# Side-chain changes in a minibinder against a DUF1439 protein

## The starting design

The starting design is a 68-residue minibinder made of two helices and a connecting loop. Its target is a DUF1439 domain-containing protein from Aeromonadales.

Target sequence: MKSILFLILFGVSTALSAQTLTLTEQQLNRQLATQLGRDFPVSLGDWLKAGVRIEDVQVALGRQEADKARVFGRGLVTLEQGGVRHDWDISGDFSARPRFDSGEGALYLDEFELLGYHLNNSDAGPQAGFMLPLLLQSLADYLSRYPVYRLNEQDPLQQRLKNGTLSLSISPGQLTLEGLE

Starting binder sequence: SSAEKMLANLITNLYIIYLVLFALALAAEEEPEEGDEEEFFRRLLKILIKIVKELIEKMQRRQEEERN

Predicted complex (target, then binder):
Amino acid sequence: MKSILFLILFGVSTALSAQTLTLTEQQLNRQLATQLGRDFPVSLGDWLKAGVRIEDVQVALGRQEADKARVFGRGLVTLEQGGVRHDWDISGDFSARPRFDSGEGALYLDEFELLGYHLNNSDAGPQAGFMLPLLLQSLADYLSRYPVYRLNEQDPLQQRLKNGTLSLSISPGQLTLEGLE
Amino acid sequence: SSAEKMLANLITNLYIIYLVLFALALAAEEEPEEGDEEEFFRRLLKILIKIVKELIEKMQRRQEEERN
């Protein structure tokens, strides 16, 4: 009798609670470290073939500006175009402002910006920057208009987010998701 | 956690996109003069859009497969 009543009280206590998920930059960086050294082929038709190997990638949350994430790292890129092969060792960091649209269940990246870069295997001067700003501006426009992630409506947990209660925020060293009810 | 893995995959894919774009920009700078600079730039933009769309779609499909 008392054991059954005790179980009922525990069951009821799980019915309604505001859920907060906090992810630290340390947790994210540990997860990122497990993905280093992977080869990632990229190809589009017959005219573009690229290979990417990420040597380092890290994230800093809210350290330079509230609500922004900074990503920095280094990678090796092999690009083959028109029978000509290039190998580049590229470092760089960028920032963006994540925006979650709870009505659509979609994650966007606003204010994407390259903060700095280095071409590690070339004595080439800064002239390499003329096309790069144009391509990065196009990427920034794309990321603010097209989601980088969309919730799966078939998932019961993600289905609760269609009520428009989920919010995402960044503060120094962490990212917080609220409203996982 | 799955949210931690999802965000790590997103960051990794975004960095891959950045690296490919940088490489394309460098390749475009090595193709000097030629009277078709405008056509070459338009071709690069088409490639960029396809790469970004494909990487985002692959990320989304992988997450759906983990759920099934």
């Amino acid at each position: 009798m008392k054991s059954i009543l005790f179980l009922i009280l525990f069951g009821v206590s799980t019915a309604l609670s505001a859920q907060t998920l906090t992810l630290t930059e340390q947790q994210l960086n540990r997860q990122l470290a497990t993905q280093l050294g992977r080869d990632f082929p990229v190809s589009l038709g017959d005219w573009l073939k690229a290979g990417v190997r990420i040597e380092d990638v890290q994230v800093a949350l809210g350290r330079q500006e509230a609500d922004k994430a900074r990503v920095f790292g280094r990678g090796l890129v092999t690009l083959e175009q028109g029978g000509v092969r290039h190998d580049w060792d590229i470092s760089g960091d960028f920032s963006a402002r994540p925006r979650f649209d709870s009505g659509e269940g979609a994650l966007y990246l606003d204010e994407f910006e390259l903060l700095g870069y280095h071409l590690n295997n070339s004595d080439a001067g800064p002239q390499a920057g003329f096309m790069l700003p144009l391509l990065l501006q196009s990427l920034a426009d794309y990321l603010s208009r097209y989601p980088v992630y969309r919730l799966n409506e078939q998932d019961p947990l993600q289905q609760r987010l269609k009520n428009g209660t989920l919010s995402l925020s960044i503060s120094p060293g962490q990212l917080t998701l609220e409203g996982l009810e | 956690s799955s949210a931690e893995k999802m965000l790590a995959n997103l960051i990794t894919n975004l960095y891959i996109i950045y690296l490919v774009l940088f490489a394309l920009a460098l390749a475009a700078e090595e193709e000097p003069e030629e009277g078709d600079e405008e056509e070459f730039f338009r071709r690069l933009l088409k490639i960029l859009i396809k790469i970004v769309k494909e990487l985002i779609e692959k990320m989304q499909r992988r997450q759906e497969e983990e759920r099934n």

The binder's first helix lies along a largely hydrophobic surface formed by the target's strands and helices. The second helix meets target residues that include Leu44, Trp47, Tyr142 and Tyr149. All structures and outcomes described here are predicted by computation, and none is measured. Each variant is built on, and compared with, the current lead, meaning the best design up to that point. Changed residues always belong to the binder.

## Asn13Thr

Asn13, in the first helix, has no consistent contact with the target. With threonine in its place, the design ranks better and becomes the current lead.

Thr13 has no lasting contact either, but binder Thr12 now meets target Phe40, binder Leu14 meets target Leu109, and binder Glu29 hydrogen-bonds to the backbone of target Phe130. The benefit may be indirect, arising from how the helix settles.

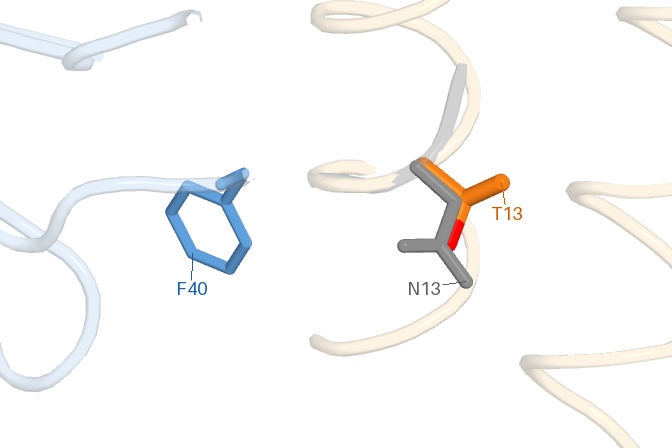
Asn13Thr near target Phe40, with the old side chain in gray, the new one in orange and target residues in blue. Throughout, dashed lines are the polar contacts of just the one model drawn; the description keeps to bonds found in a majority of the models.

## Tyr15Val

Tyr15 rests against target Val57, Val71, Phe72, Gly73, Arg74, Gly92 and Phe94, and hydrogen-bonds to the strand backbone there. Valine is predicted to weaken binding, and the tyrosine stays.

Val15 reaches only target Gly73 and Phe94, and the hydrogen bonds disappear. Glycines leave room on a sheet's surface, which a short, branched side chain probably cannot fill as a ring does.

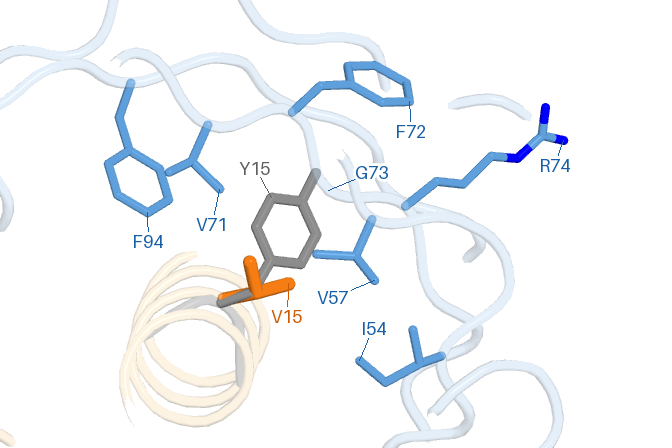
Tyr15Val among target Val57, Val71, Gly73 and Phe94.

## Leu19Arg + Phe40Asp + Leu44Met

Leu19 sits against target Gly75, Val77 and Ile90. In the second helix, binder Phe40 touches target Met131, and binder Leu44 touches target Leu135. The combination brings a large predicted loss and is dropped.

Arg19 hydrogen-bonds to the backbone of target Gly73 but lies among target Val52, Val77 and Ile90. Asp40 only grazes Met131, while Met44 keeps the Leu135 contact. Placing charges against hydrophobic surfaces is a plausible cause, though no change is tested alone.

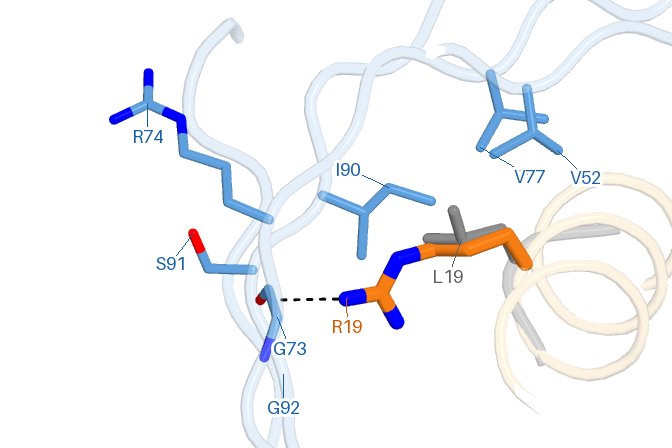
Leu19Arg among target Val52, Gly73, Val77 and Ile90.

## Val20Leu

Val20 makes only marginal contact with target Val42 and Val52. The leucine variant is expected to be a stronger binder and takes over as the current lead.

Leu20 packs against target Val52, and binder Tyr18 gains a hydrogen bond to the backbone of target Asp93. The larger hydrophobic side chain probably closes a gap that valine leaves open.

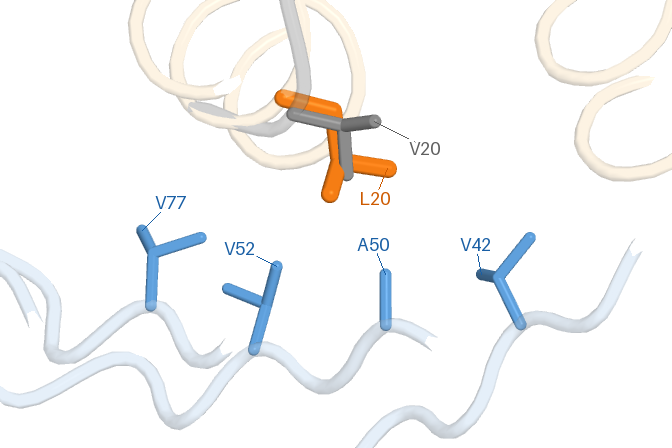
Val20Leu beside target Val42, Ala50, Val52 and Val77.

## Phe22Met

Phe22 contacts target Leu114, Tyr117 and Leu132. Methionine leaves the ranking essentially unchanged and is not adopted.

Met22 loses Leu114 but holds on to Tyr117 and Leu132, which suggests that a flexible hydrophobic chain can stand in for the ring here.

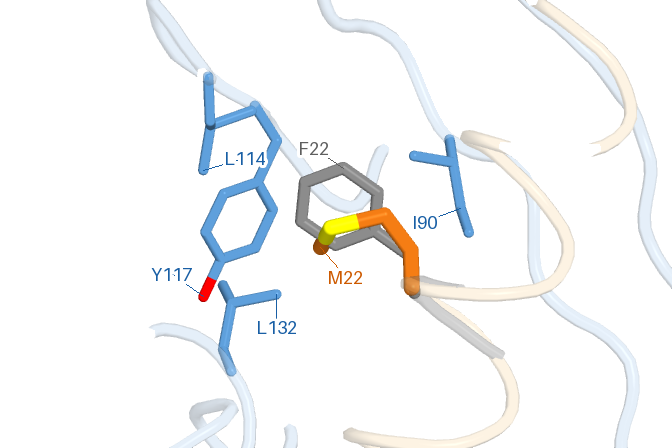
Phe22Met beside target Ile90, Leu114, Tyr117 and Leu132.

## Arg67Gln

Near the binder's C-terminus, Arg67 forms a salt bridge with target Asp155. Glutamine makes no appreciable difference to predicted binding, so the current lead stands.

Gln67 gives up the bridge and merely brushes target Gln158. A charge pair at the edge of an interface competes with water, which may explain its small contribution.

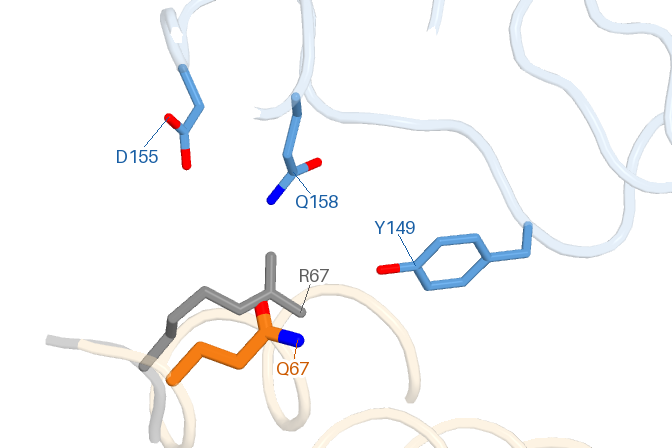
Arg67Gln near target Tyr149, Asp155 and Gln158.

## Ala28Met

Ala28, late in the first helix, lightly touches target Met131. The methionine variant ranks worse and is set aside.

Met28 does pack against Met131, but binder Tyr18 shifts, trading its hydrogen bonds to the backbone of target Asp93 and Gly116 for one to Ser91. The added bulk may disturb the seating of the helix, although the contacts do not settle this.

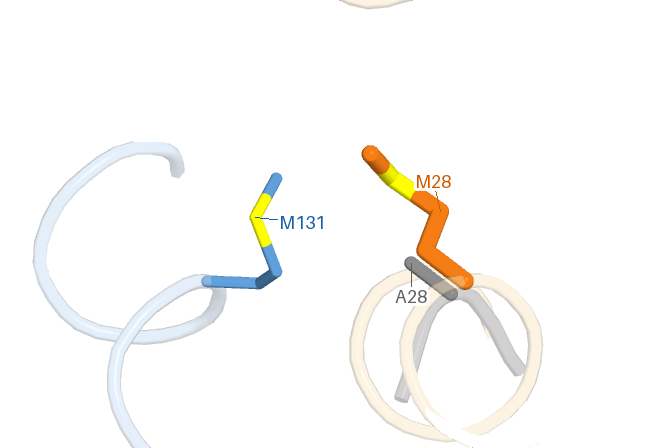
Ala28Met against target Met131.

## Ala25Glu

Ala25 lies against target Leu132. Glutamate is predicted to destabilize the complex, and alanine is retained.

Glu25 touches target Gly129, Met131 and Leu132 and hydrogen-bonds to the backbone of Gly129 and Leu132. These new bonds probably fail to repay the cost of removing water from a carboxylate beside hydrophobic residues.

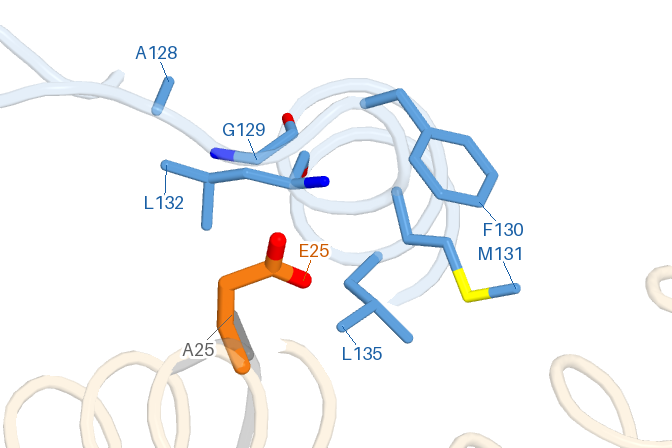
Ala25Glu beside target Gly129, Met131 and Leu132.

## Tyr15Phe

In the current lead, Tyr15 covers its strand site, including target Ile54, and hydrogen-bonds to the backbone of target Gly73, Arg74 and Gly92. Phenylalanine ranks about level with it and is not carried forward.

Phe15 keeps nearly all the packing without those bonds. Together with the valine result, this points to the aromatic ring as the important feature and the hydroxyl as dispensable.

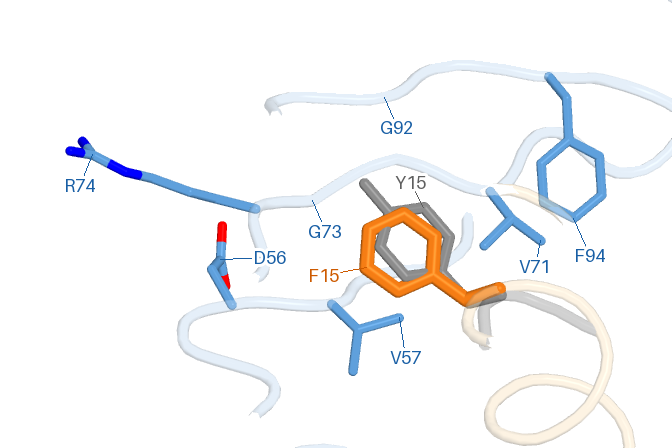
Tyr15Phe among target Val57, Val71, Gly73, Arg74 and Gly92.

## Leu10Arg + Ala23Tyr + Gln60Leu

Leu10 touches target Val148, and Ala23 fits against target Leu79 and Trp88. Gln60 meets target Tyr149 and hydrogen-bonds to the backbone of target Arg150. This variant is expected to be a much weaker binder and is discarded.

Its placement on the target is too uncertain for contacts to be read. A charge on a hydrophobic surface, a ring in an alanine-sized space and the removal of a polar partner could each contribute.

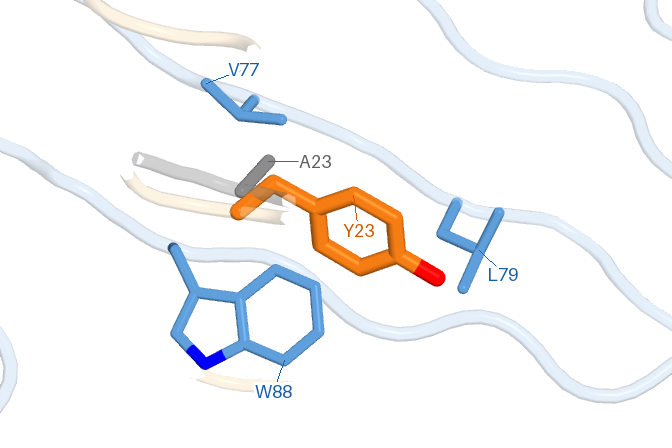
Ala23Tyr near target Val77, Leu79 and Trp88.

## Leu24Met

Leu24 is in loose contact with target Leu79 and Leu135. Methionine produces neither a clear predicted gain nor a loss, and leucine remains.

Met24 just reaches Leu79. Neither side chain is closely engaged, which probably makes the exchange easy to accommodate.

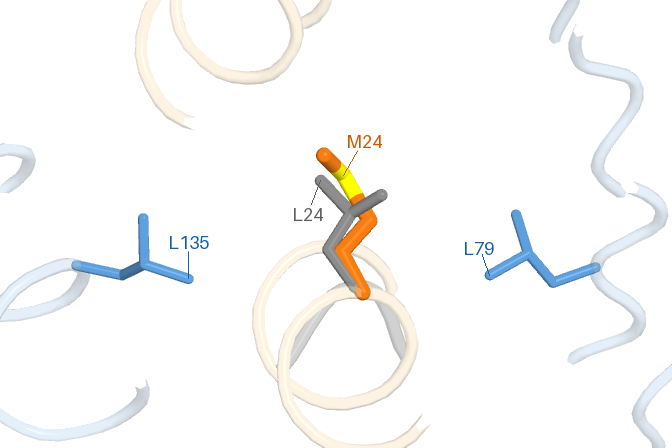
Leu24Met near target Leu79 and Leu135.

## Tyr15Phe + Pro32Ala + Lys58Arg

Tyr15 occupies its site around target Gly73 and Gly92, Pro32 lies in the loop without a stable target contact, and Lys58 grazes target Pro41. The variant ranks much like the current lead, which is kept.

Phe15 again preserves most of the ring's packing, Ala32 stays clear of the target, and Arg58 hydrogen-bonds to the backbone of Pro41. Binder Glu30 loses its hydrogen bond to target His86. The result agrees with the tolerance of Tyr15Phe alone.

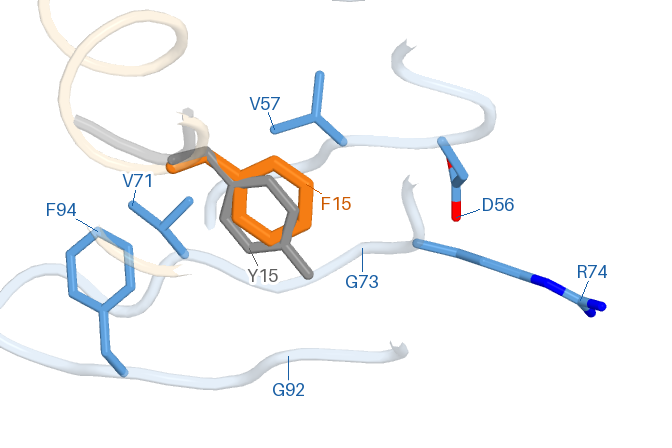
Tyr15Phe, within the combined variant, among target Val57, Val71, Gly73 and Phe94.

## Asn9Leu

Asn9 hydrogen-bonds to target Gln35. Substituting leucine gives a predicted loss, so the change is not kept.

Leu9 finds no regular partner on the target. Its side chain cannot form hydrogen bonds, and this polar edge of the site appears to offer no hydrophobic packing in exchange.

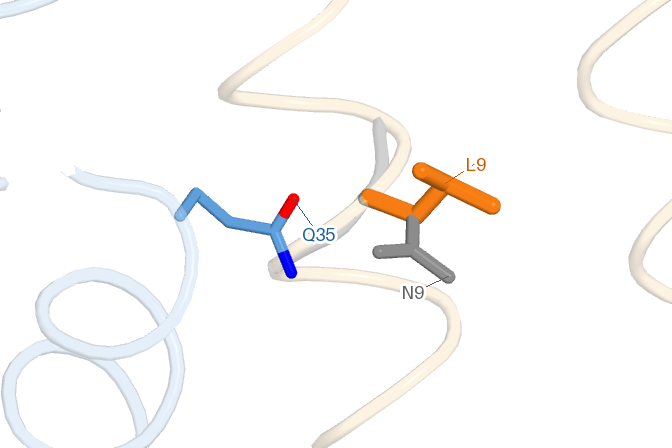
Asn9Leu beside target Gln35.

## Leu21Gly

Leu21 lies against Leu135, Leu136 and Leu139 on a target helix. With glycine the ranking scarcely moves, and the current lead is unchanged.

Gly21 retains only a faint contact with Leu135, while binder Lys53 and Ile56 pick up target Tyr146. These contacts may compensate, but they do not fully explain why removing a packed leucine costs so little.

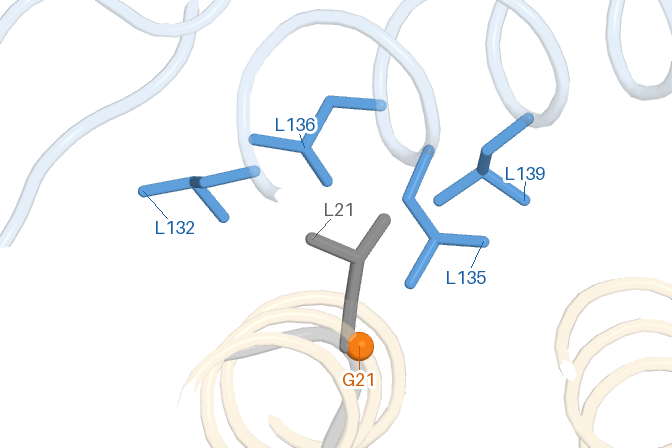
Leu21Gly facing target Leu132, Leu135, Leu136 and Leu139.

## Ala8Leu + Ala25Arg + Leu26Phe

Ala8 sits against target Gln31 and Leu32, Ala25 against target Leu132, and Leu26 against target Trp88 and Leu119. Together the changes are predicted to destabilize the complex severely, and none is kept.

No reliable binding arrangement emerges. Every change adds bulk at an occupied site, so crowding is plausible. Arg25 also puts a charge where glutamate fared poorly, but its share of the loss is unknown.

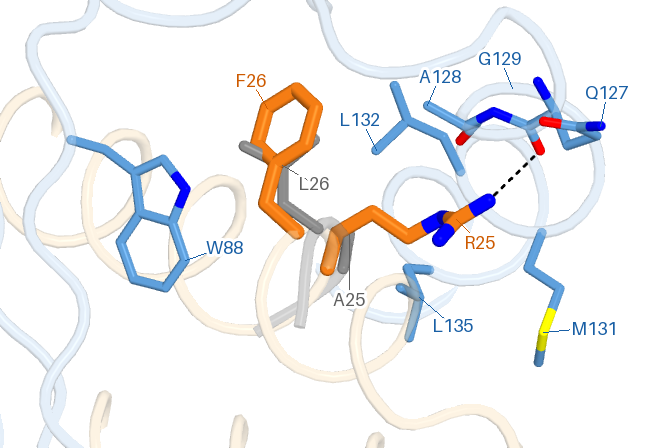
Leu26Phe and Ala25Arg near target Trp88, Met131, Leu132 and Leu135.

## Ile16Ala + Leu20Ile + Leu45Arg

Ile16 contacts target Phe40, Val52 and Ile54, Leu20 contacts target Val52, and Leu45 contacts target Ser138. The combination is predicted to strengthen binding and becomes the current lead.

Ala16 keeps Phe40 and Val52, while binder Thr12 picks up target Ile54 and binder Leu19 gains target Val52. Ile20 and Arg45 retain their predecessors' partners. A smaller residue at position 16 may let its neighbors settle closer, and arginine may suit the surroundings of a polar serine, but the credit cannot be divided.

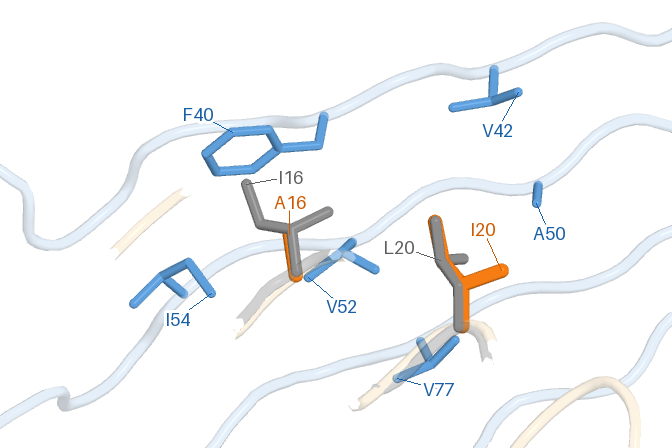
Ile16Ala and Leu20Ile beside target Phe40, Val52 and Ile54.

## Leu21Met

Leu21 still rests on target Leu135, Leu136 and Leu139. Predicted binding is much the same with methionine, which is not adopted.

Met21 touches the same leucines. Since glycine is also tolerated, side-chain identity seems to matter little at this position.

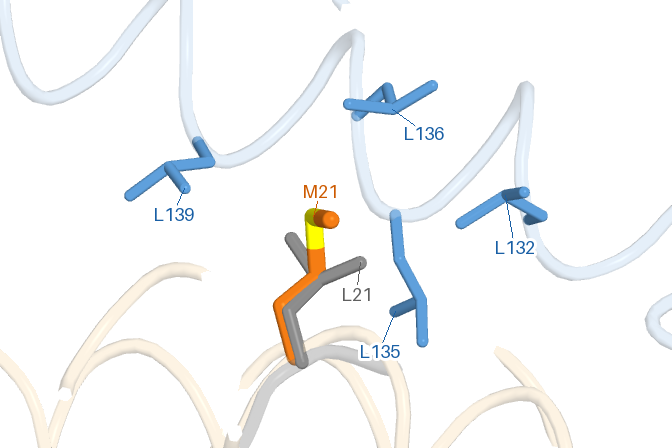
Leu21Met against target Leu135, Leu136 and Leu139.

## The final design

The best design overall is the Ile16Ala + Leu20Ile + Leu45Arg variant, which differs from the start by Asn13Thr + Ile16Ala + Val20Ile + Leu45Arg. It ranks far better than the starting design, and its interface is predicted with confidence.

Final binder sequence: SSAEKMLANLITTLYAIYLILFALALAAEEEPEEGDEEEFFRRLRKILIKIVKELIEKMQRRQEEERN

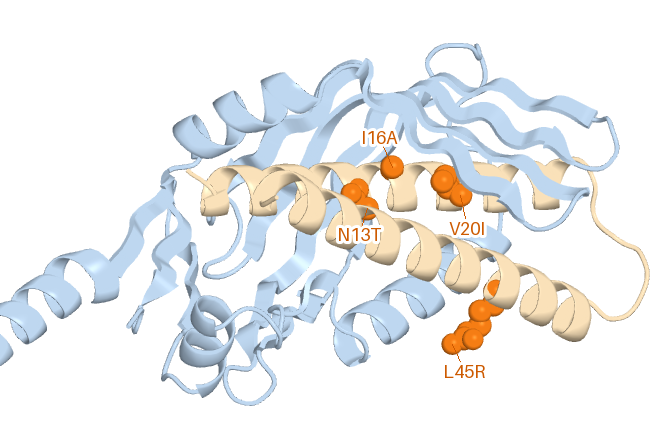
The final complex, with the target in pale blue, the binder in pale orange and side chains that differ from the start as orange spheres.

## What the target wants from a binder

The predictions favor a hydrophobic first helix fitted closely to the target's strands. Binder position 15 needs an aromatic ring, tyrosine or phenylalanine, over target Gly73 and Gly92. Position 20 prefers a hydrophobic side chain larger than valine against target Val52: leucine helps alone, and isoleucine works alongside Ala16 and Arg45. Threonine is favored over asparagine at 13, and a hydrogen-bonding residue at 9, where asparagine pairs with target Arg38 in the final model. Binder Ile11, Tyr18 and Leu19 also pack extensively, as does the second helix around target Leu44, Met131 and Tyr142, though their individual contributions are not isolated.

Positions 21, 22, 24 and 67 tolerate the substitutions tried. The predictions argue against shrinking position 15 to valine, placing glutamate at 25 or enlarging Ala28 to methionine. Less certainly, because the evidence comes from combined changes, they disfavor charges at binder positions 10, 19 and 40 and added bulk at 8, 23 and 26.